# A nanobody against a bacterial toxin 47 domain, change by change

A glutamate on a loop, neighbouring a patch of leucines and tyrosines, marks this site on the target, a bacterial toxin 47 domain-containing protein from Gammaproteobacteria. The binder was a nanobody of 123 residues. All structures and outcomes here came from computer prediction, and none from an assay.

Target sequence: MYLSENSNSKIDGVINETLSGKKNFTSSTTLTSDEALAAGLKFLGAGYKEIGKPGSGVYHSADGTKEFRIDSGSIGGAHAPGVPHVHFGVKNPETGKYISNNHVPYED

Starting nanobody: QVQLQESGGGLVQAGGSLRLTCALSERKGILINYGWFRQPPGKEREFVASLDIMNGITHYTDSVKGRFTISRDNAENTLYLQMNSLKTEDTAVYYCAARGPRSDQPGGDYDYWGQGTQVTVSS

Modelled complex:
Amino acid sequence: MYLSENSNSKIDGVINETLSGKKNFTSSTTLTSDEALAAGLKFLGAGYKEIGKPGSGVYHSADGTKEFRIDSGSIGGAHAPGVPHVHFGVKNPETGKYISNNHVPYED
Amino acid sequence: QVQLQESGGGLVQAGGSLRLTCALSERKGILINYGWFRQPPGKEREFVASLDIMNGITHYTDSVKGRFTISRDNAENTLYLQMNSLKTEDTAVYYCAARGPRSDQPGGDYDYWGQGTQVTVSS
């Protein structure tokens, strides 16, 4: 998977806006599929785990504070109907509530 | 759309080796699991191996454990199946397959399939 300097800048931007964001929002950045996967892996860090049944596409960081969720071009959600997107979340591990929940569209 | 193309099949003597390649020529959506399946003559298609690219976990059917290795080249977006110590029972058409995340979907639900490559192992 090749990532340009522009791709890396977009990935870091999405991660940074997620870390400083508030509850539900939609990124103004659109990623490619490769960028979205790279961003998810970078956001989660080492030791992340898949949550739920195998193949769920829901992943939590090792300390449980970060969530990456893949939405496979599914039915439109409230934030970006009809556009495939991924979610980057920061969660309070004690309550399970989102501190930040970023909806990031992707397209190829 | 995602296109998968297998190559590397052929005729090989028992005990020999082959490496199958599966190239993805176009990507649509995020794919998280890759698999190899095979269809022996006169039998139904059966699972051979799988790789989850998020966690690196592999699975193999019992009859190929220790002989086959699934791997992926991230830079080339290419899936491999290294087949060593081949047996006549490994004769089949081999298919690569891929899928994205699926809540509550059972096994055998891969979304994209290649056209297959013939592997024939002679004694």
């Amino acid at each position: 998977m090749y990532l340009s300097e522009n791709s890396n800048s977009k990935i870091d931007g999405v991660i940074n806006e997620t870390l400083s964001g508030k509850k539900n929002f939609t990124s103004s950045t659109t990623l490619t599929s490769d960028e979205a996967l790279a961003a998810g892996l970078k956001f989660l860090g080492a030791g992340y785990k898949e949550i739920g049944k195998p193949g769920s596409g829901v992943y939590h960081s090792a300390d449980g504070t970060k969530e990456f969720r893949i939405d496979s071009g599914s039915i439109g959600g409230a934030h970006a109907p009809g556009v495939p997107h991924v979610h980057f979340g920061v969660k309070n591990p004690e309550t399970g509530k989102y501190i930040s929940n970023n909806h990031v569209p992707y397209e190829d | 759309q995602v296109q998968l193309q297998e190559s590397g099949g052929g005729l090989v003597q028992a005990g020999g080796s082959l490496r199958l390649t599966c190239a993805l020529s176009e990507r649509k959506g995020i794919l998280i699991n890759y698999g190899w399946f095979r269809q022996p003559p006169g039998k139904e298609r059966e699972f051979v191996a799988s790789l989850d690219i998020m966690n690196g976990i592999t699975h193999y059917t019992d009859s190929v454990k220790g002989r086959f290795t699934i791997s992926r080249d991230n830079a080339e977006n290419t899936l491999y199946l290294q087949m060593n110590s081949l047996k006549t029972e490994d004769t089949a058409v081999y298919y690569c397959a891929a899928r994205g995340p699926r809540s509550d979907q059972p096994g055998g639900d891969y979304d994209y399939w290649g056209q297959g490559t013939q592997v024939t192992v002679s004694s």

Residues are numbered sequentially along each chain, without an antibody numbering scheme. Each mutant was made from the baseline, the best design so far, and compared with it.

At the start, the binder's CDR1 loop placed Arg27 in a salt bridge with target Asp34, and Ile30 against target Ser33, Ile70 and Tyr106. In CDR2, Met54 lay on the leucine and tyrosine patch, while Asp52 sat close to the like charge of that target glutamate, Glu50. CDR3 met the target's loops through Pro101 and Arg102.

## CDR3 and its surroundings

The I53M/P101N mutant showed poorer predicted binding. Binder Ile53 in CDR2 had only grazed target Leu37, whereas Pro101 had rested against target Gly57, Ile70 and Ser72. The mutant could not be placed on the target with confidence. Losing the rigid, nonpolar proline ring is a plausible cause, but the two changes were not separated.

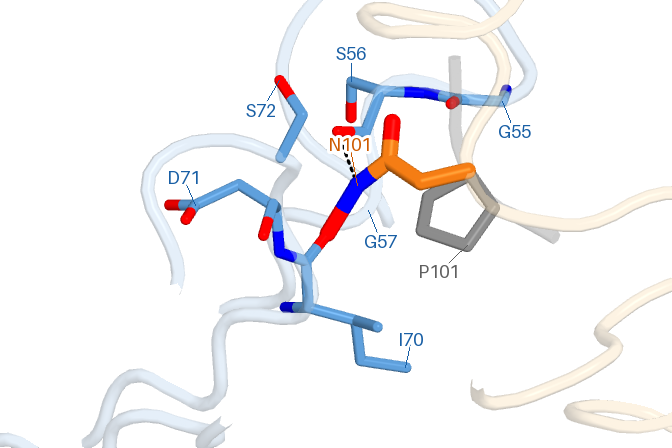
P101N near target Gly57, Ile70 and Ser72, with the old side chain in gray, the new one in orange and target residues in blue. Only one of the repeated predictions is pictured each time, with dashes for its possible hydrogen bonds; the description keeps to bonds found in a majority of the models.

What Q105M produced was essentially unaltered binding in the model. Neither glutamine nor the more hydrophobic methionine held a lasting contact with the target from this CDR3 position, and the change was not kept.

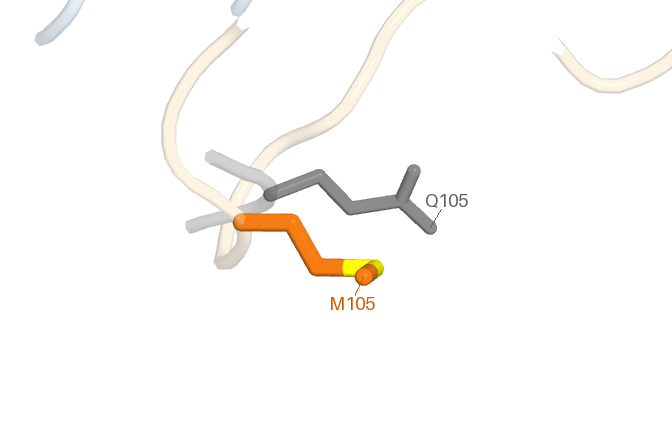
Q105M, with no target residue close enough to draw.

With P106R, the binder was predicted to engage the target about as before. Neither proline nor arginine settled against the target, and the loss of binder Pro101's contact with target Gly57 carried no evident cost. The baseline stayed as it was.

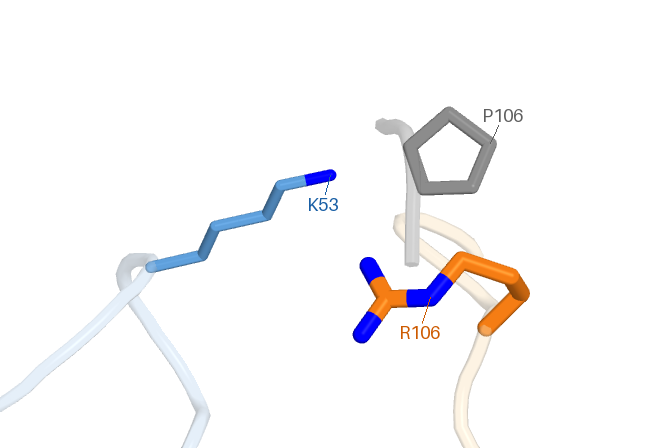
P106R near target Lys53, with the old binder laid onto the new pose.

Once D111L was made, the modelled interaction was preserved at about the baseline's level. Binder position 111 had no consistent target partner as either an acid or a hydrophobe, which probably explains the indifference. This change was also set aside.

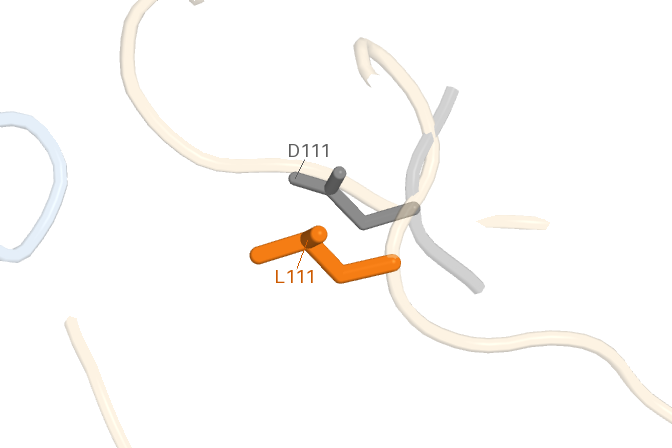
D111L, with no target residue within drawing range.

Predicted affinity for the R99Q mutant stayed about the same. Glutamine brushed target Gly55 just as arginine had, so the positive charge seemed dispensable. Binder Ile30 lost touch with target Ser33, Pro101 with target Gly57, and Met54 lost its backbone hydrogen bond to target Tyr48, all without a clear penalty. Arg99 remained in the baseline.

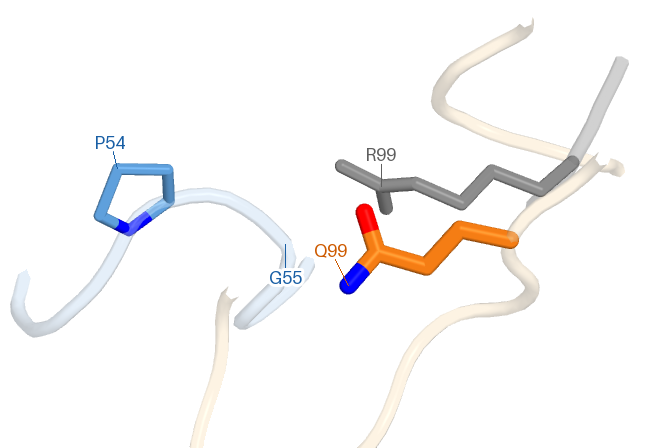
R99Q beside target Pro54 and Gly55.

Bearing R99G, the binder was predicted to bind more strongly. Glycine gave up the faint contact with target Gly55, and binder Pro101 left target Ser72. However, two hydrogen bonds appeared in other loops, from the backbone of binder Gly29 to target Asp108 and from binder Asn55 to target Glu50. Since glutamine had removed the charge without benefit, the gain may have come from the extra room or backbone freedom of glycine. R99G was carried forward.

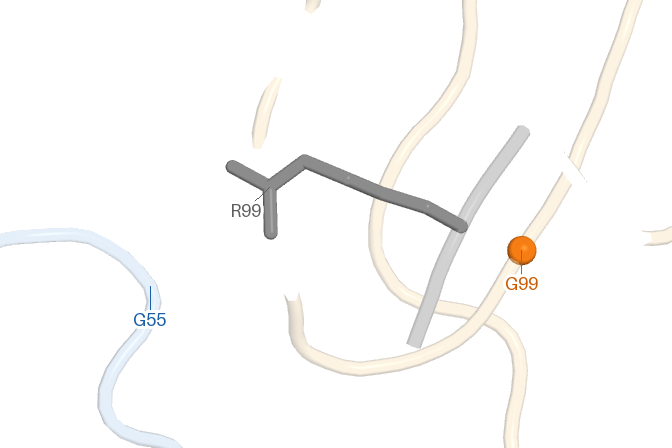
R99G beside target Gly55.

## CDR2 at Glu50 and CDR1 at Ile70 of the target

The N55D mutant showed far poorer predicted binding than this new baseline. Binder Asn55 had hydrogen-bonded to target Glu50, but aspartate merely skimmed target Tyr48. An amide can donate a hydrogen bond to glutamate, whereas a carboxylate of the same size repels it. Binder Asp52 also drew away from Glu50, and the Gly29 bond to target Asp108 vanished, suggesting a disturbance beyond one residue.

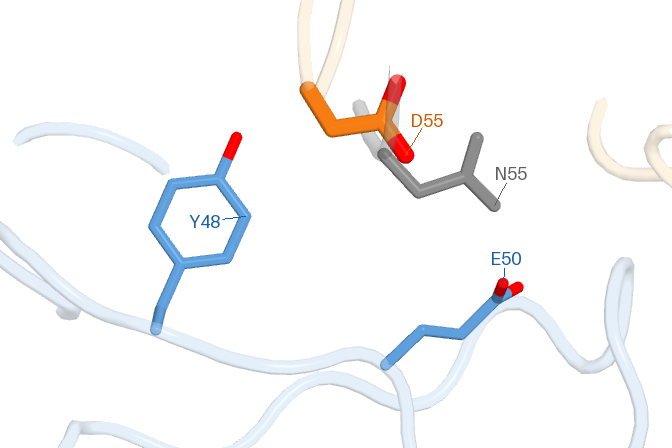
N55D near target Tyr48 and Glu50.

What I30A produced was much weaker computed binding. Binder Ile30 had nestled among target Ser33, Ile70 and Tyr106, and with alanine no reliable arrangement of the complex emerged. A lone methyl group probably left too much of this largely hydrophobic surface uncovered.

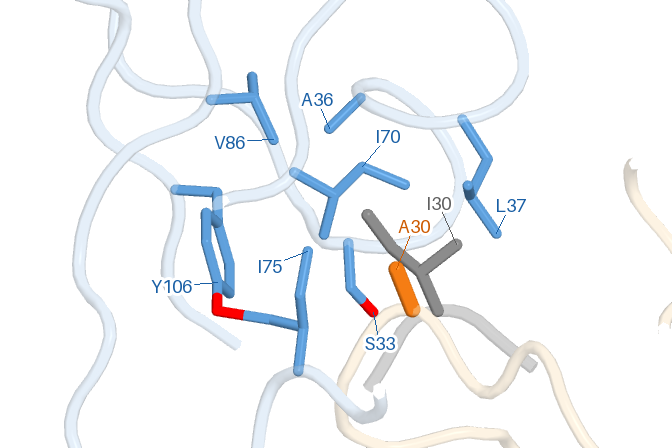
I30A among target Ser33, Leu37, Ile70 and Tyr106.

Carrying I30Q, the binder was expected to engage the target far less readily. Glutamine is much closer to isoleucine in bulk, yet the binder again had no dependable placement. A polar amide is costly to bury, and it was likely a poor partner for target Ile70 and the ring of Tyr106.

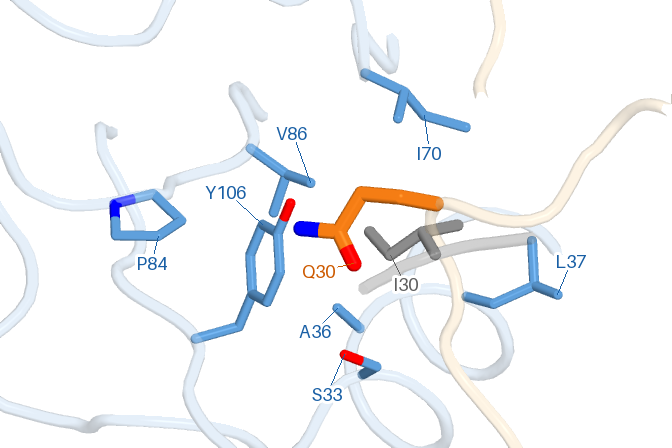
I30Q laid onto the earlier design's pose, near target Leu37, Ile70 and Tyr106.

Once M54Y/N55D was made, the predicted interaction was severely undermined. Binder Met54 had lain against target Leu37, Leu41, Tyr48 and Tyr59, with a backbone hydrogen bond to Tyr48, and the mutant's position was too uncertain to assign contacts. A rigid ring might fit there less well than flexible methionine, but N55D had been very damaging alone, so the tyrosine's share is unknown.

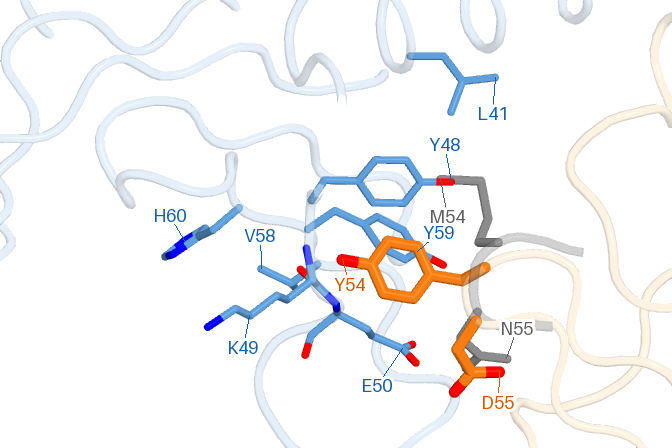
M54Y/N55D laid onto the earlier design's pose, near target Leu41, Tyr48, Glu50 and Tyr59.

Predicted affinity for the I30F/N55Y mutant went down sharply. Aromatic rings replaced both the isoleucine against target Ile70 and the asparagine bonded to target Glu50, and no trustworthy pose resulted. Either ring could have crowded its site.

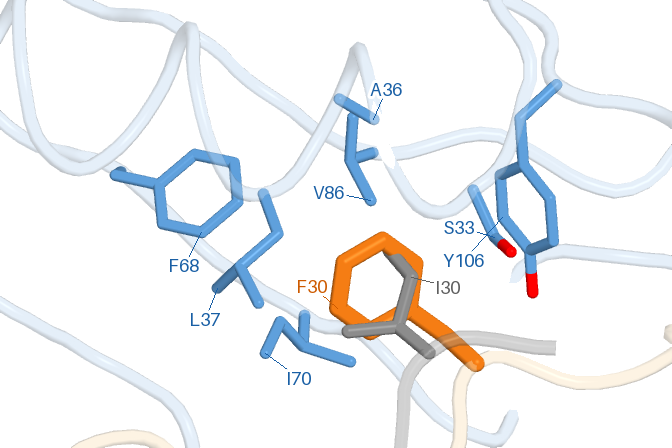
I30F among target Leu37, Phe68, Ile70 and Tyr106.

Bearing I30F/P101K, the binder bound far less strongly in the model. Phenylalanine kept the isoleucine's partners and added target Ala36 and Leu37, while lysine lost the proline's hold on target Gly57 and Ile70. Binder Arg102 traded its backbone hydrogen bond with target Gly55 for a salt bridge with target Glu50. A dislodged CDR3 is one reasonable reading, though neither change was tested alone. The baseline still carried only R99G.

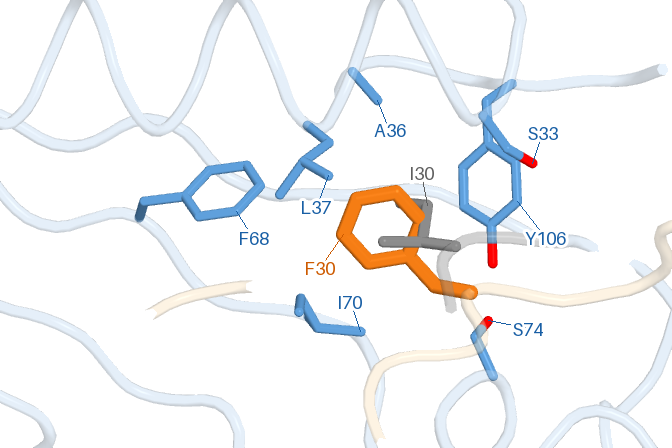
I30F near target Ser33, Ala36, Leu37, Ile70 and Tyr106.

## CDR3 along the target's Gly55 loop

The R102G/Q105M mutant showed better predicted binding. Binder Arg102 had shared a backbone hydrogen bond with target Gly55, which glycine touched only lightly. Binder Met105, unlike the glutamine before it, lay against target Pro54, a natural nonpolar pairing. In the binder's framework, Asn74 lost its backbone hydrogen bond with target Met1.

Q105M alone had done little in the starting design, so glycine at 102, perhaps helped by Gly99, may have let the loop bring methionine to the target. R102G was never tested alone, and the credit belongs to the pair. Both changes joined the baseline.

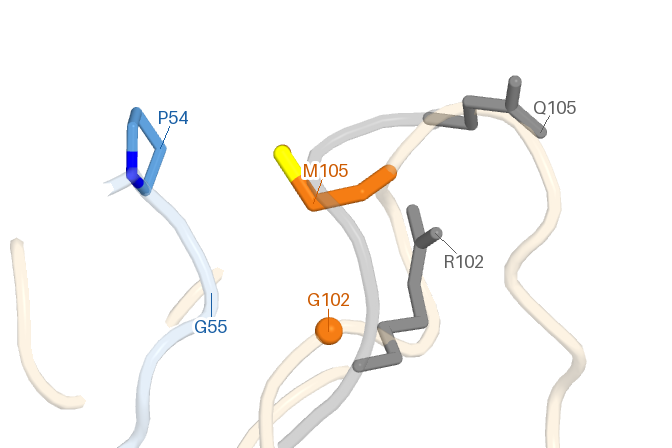
R102G/Q105M beside target Pro54 and Gly55.

## Binder Asn33 and the contacts of the three loops

What N33D produced was far weaker predicted binding. Binder Asn33 in CDR1 had no stable target contact, yet with aspartate the complex could not be modelled confidently. The contacts do not explain this, although a new charge could have unsettled the binder's own loops.

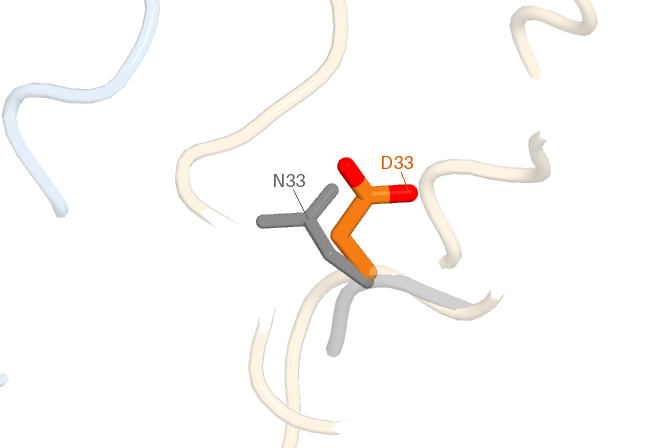
N33D laid onto the earlier design's pose, with no target residue near enough to draw.

With N33D/D111L, the binder was predicted to engage the target much less readily. Position 33 still had no regular partner, but the binder shifted on the target: Leu111 met target Gly76 and Gly77, and Met105 left target Pro54. The leucine's new contacts belonged to a different pose and did not rescue N33D.

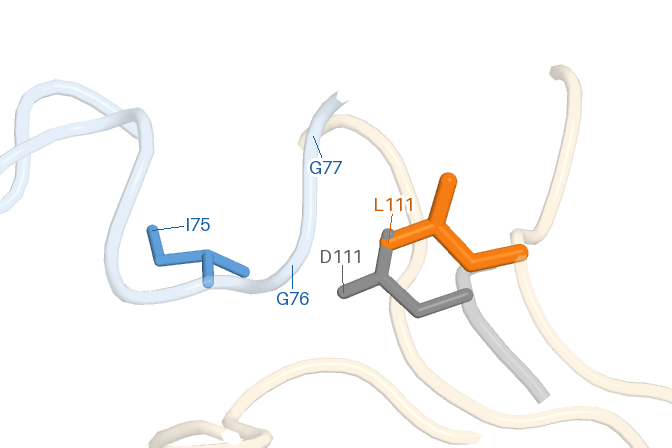
D111L near target Ile75, Gly76 and Gly77.

Once N55Y was made, the computed interaction was badly undermined. Tyrosine spread over target Tyr48, Lys49, Glu50 and Tyr59, and a hydrogen bond to the backbone of Glu50 replaced the asparagine's bond. Meanwhile binder Gly29 lost target Asp108, Met105 lost target Pro54, and Asp52 moved away from target Glu50. Accommodating the ring apparently cost contacts in both other loops, so a richer local fit was a poor guide to the whole interface.

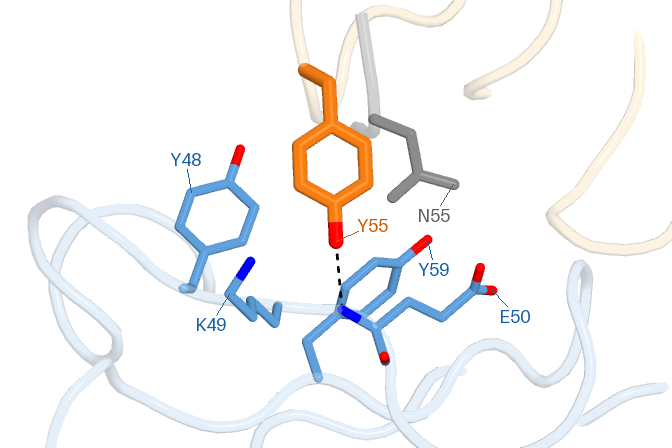
N55Y against target Tyr48, Lys49, Glu50 and Tyr59.

Predicted affinity for the I30L mutant went down. In this baseline, binder Ile30 touched target Ser33, Leu37, Ile70 and Tyr106, and leucine added target Ala36 and Val86. Binder Arg27 and Met54 also gained packing against target Asp34 and Phe68, respectively, but the Gly29 hydrogen bond to target Asp108 was lost. Leucine branches one carbon farther out than isoleucine, which may have displaced the neighbouring backbone.

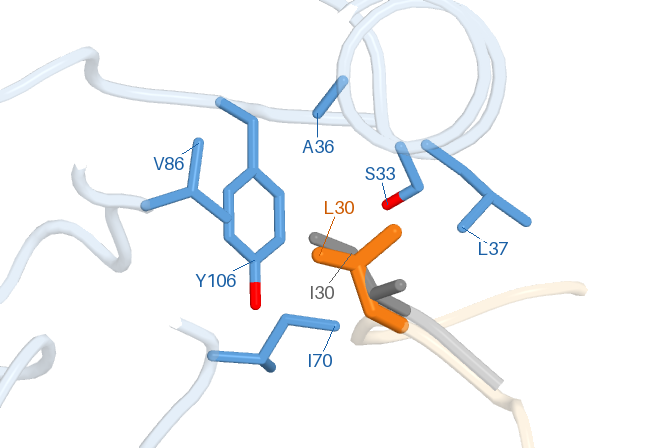
I30L among target Ser33, Ala36, Leu37, Ile70, Val86 and Tyr106.

Bearing N33D/P106R, the binder was expected to bind less strongly. Neither position held a persistent target contact before or after. The drop was milder than with N33D alone, perhaps because arginine offset the added negative charge, but the contacts offer no explanation.

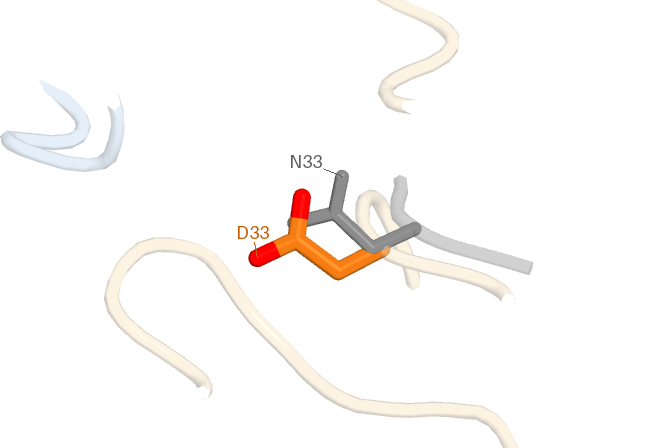
N33D, with no target residue close enough to show.

The G102A mutant showed poorer predicted binding. Alanine lightly touched target Pro54 as well as Gly55, while binder Met105 lost its packing against Pro54. Met105 had also failed to make that contact when position 102 was arginine, which supports the idea that it needed glycine's flexibility or small size there. Gly102 was kept.

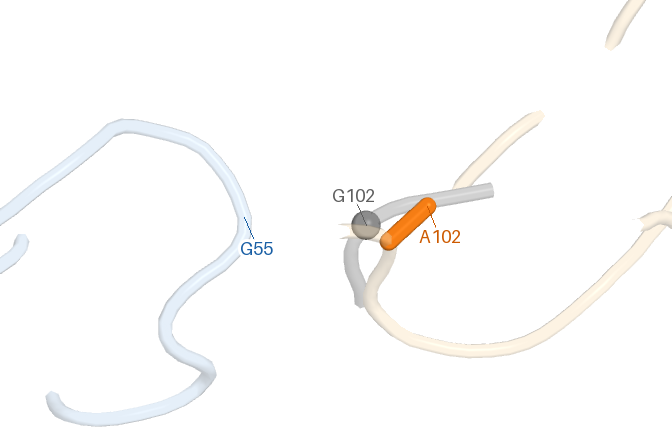
G102A beside target Gly55.

## The whole interface

The best design overall was R99G/R102G/Q105M. It was predicted to bind far better than the starting nanobody, with moderate confidence in the modelled interface.

Final nanobody: QVQLQESGGGLVQAGGSLRLTCALSERKGILINYGWFRQPPGKEREFVASLDIMNGITHYTDSVKGRFTISRDNAENTLYLQMNSLKTEDTAVYYCAAGGPGSDMPGGDYDYWGQGTQVTVSS

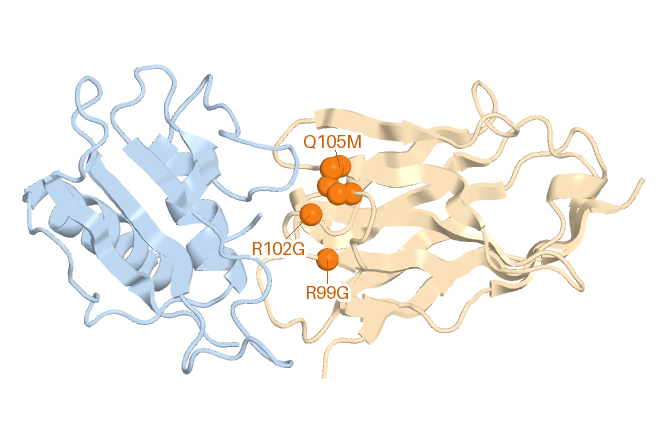
The final complex, with the target in pale blue, the binder in pale orange and the R99G/R102G/Q105M changes as orange spheres.

Against this target, the predictions favor well-fitted nonpolar side chains in all three binder loops. Isoleucine at 30 covered target Ser33, Leu37, Ile70 and Tyr106, and it outperformed alanine, glutamine and even leucine. Methionine at 54 lay on target Leu41, Tyr48 and Tyr59, and proline at 101 on target Gly57 and Ile70, though these two were only changed in double mutants. Methionine at 105 reached target Pro54 when the binder had glycines at 99 and 102.

Around that packing, the predictions favor a small, neutral hydrogen-bond donor, asparagine, at binder position 55 facing target Glu50. The best design also held backbone hydrogen bonds from Gly29 to target Ser33 and Asp108, and the untested salt bridge from Arg27 to target Asp34. The predictions argue against an acid at binder position 33 or 55, a bulky ring at 55, a side chain at 102 alongside Met105, and extra local contacts gained at the expense of those elsewhere in the interface.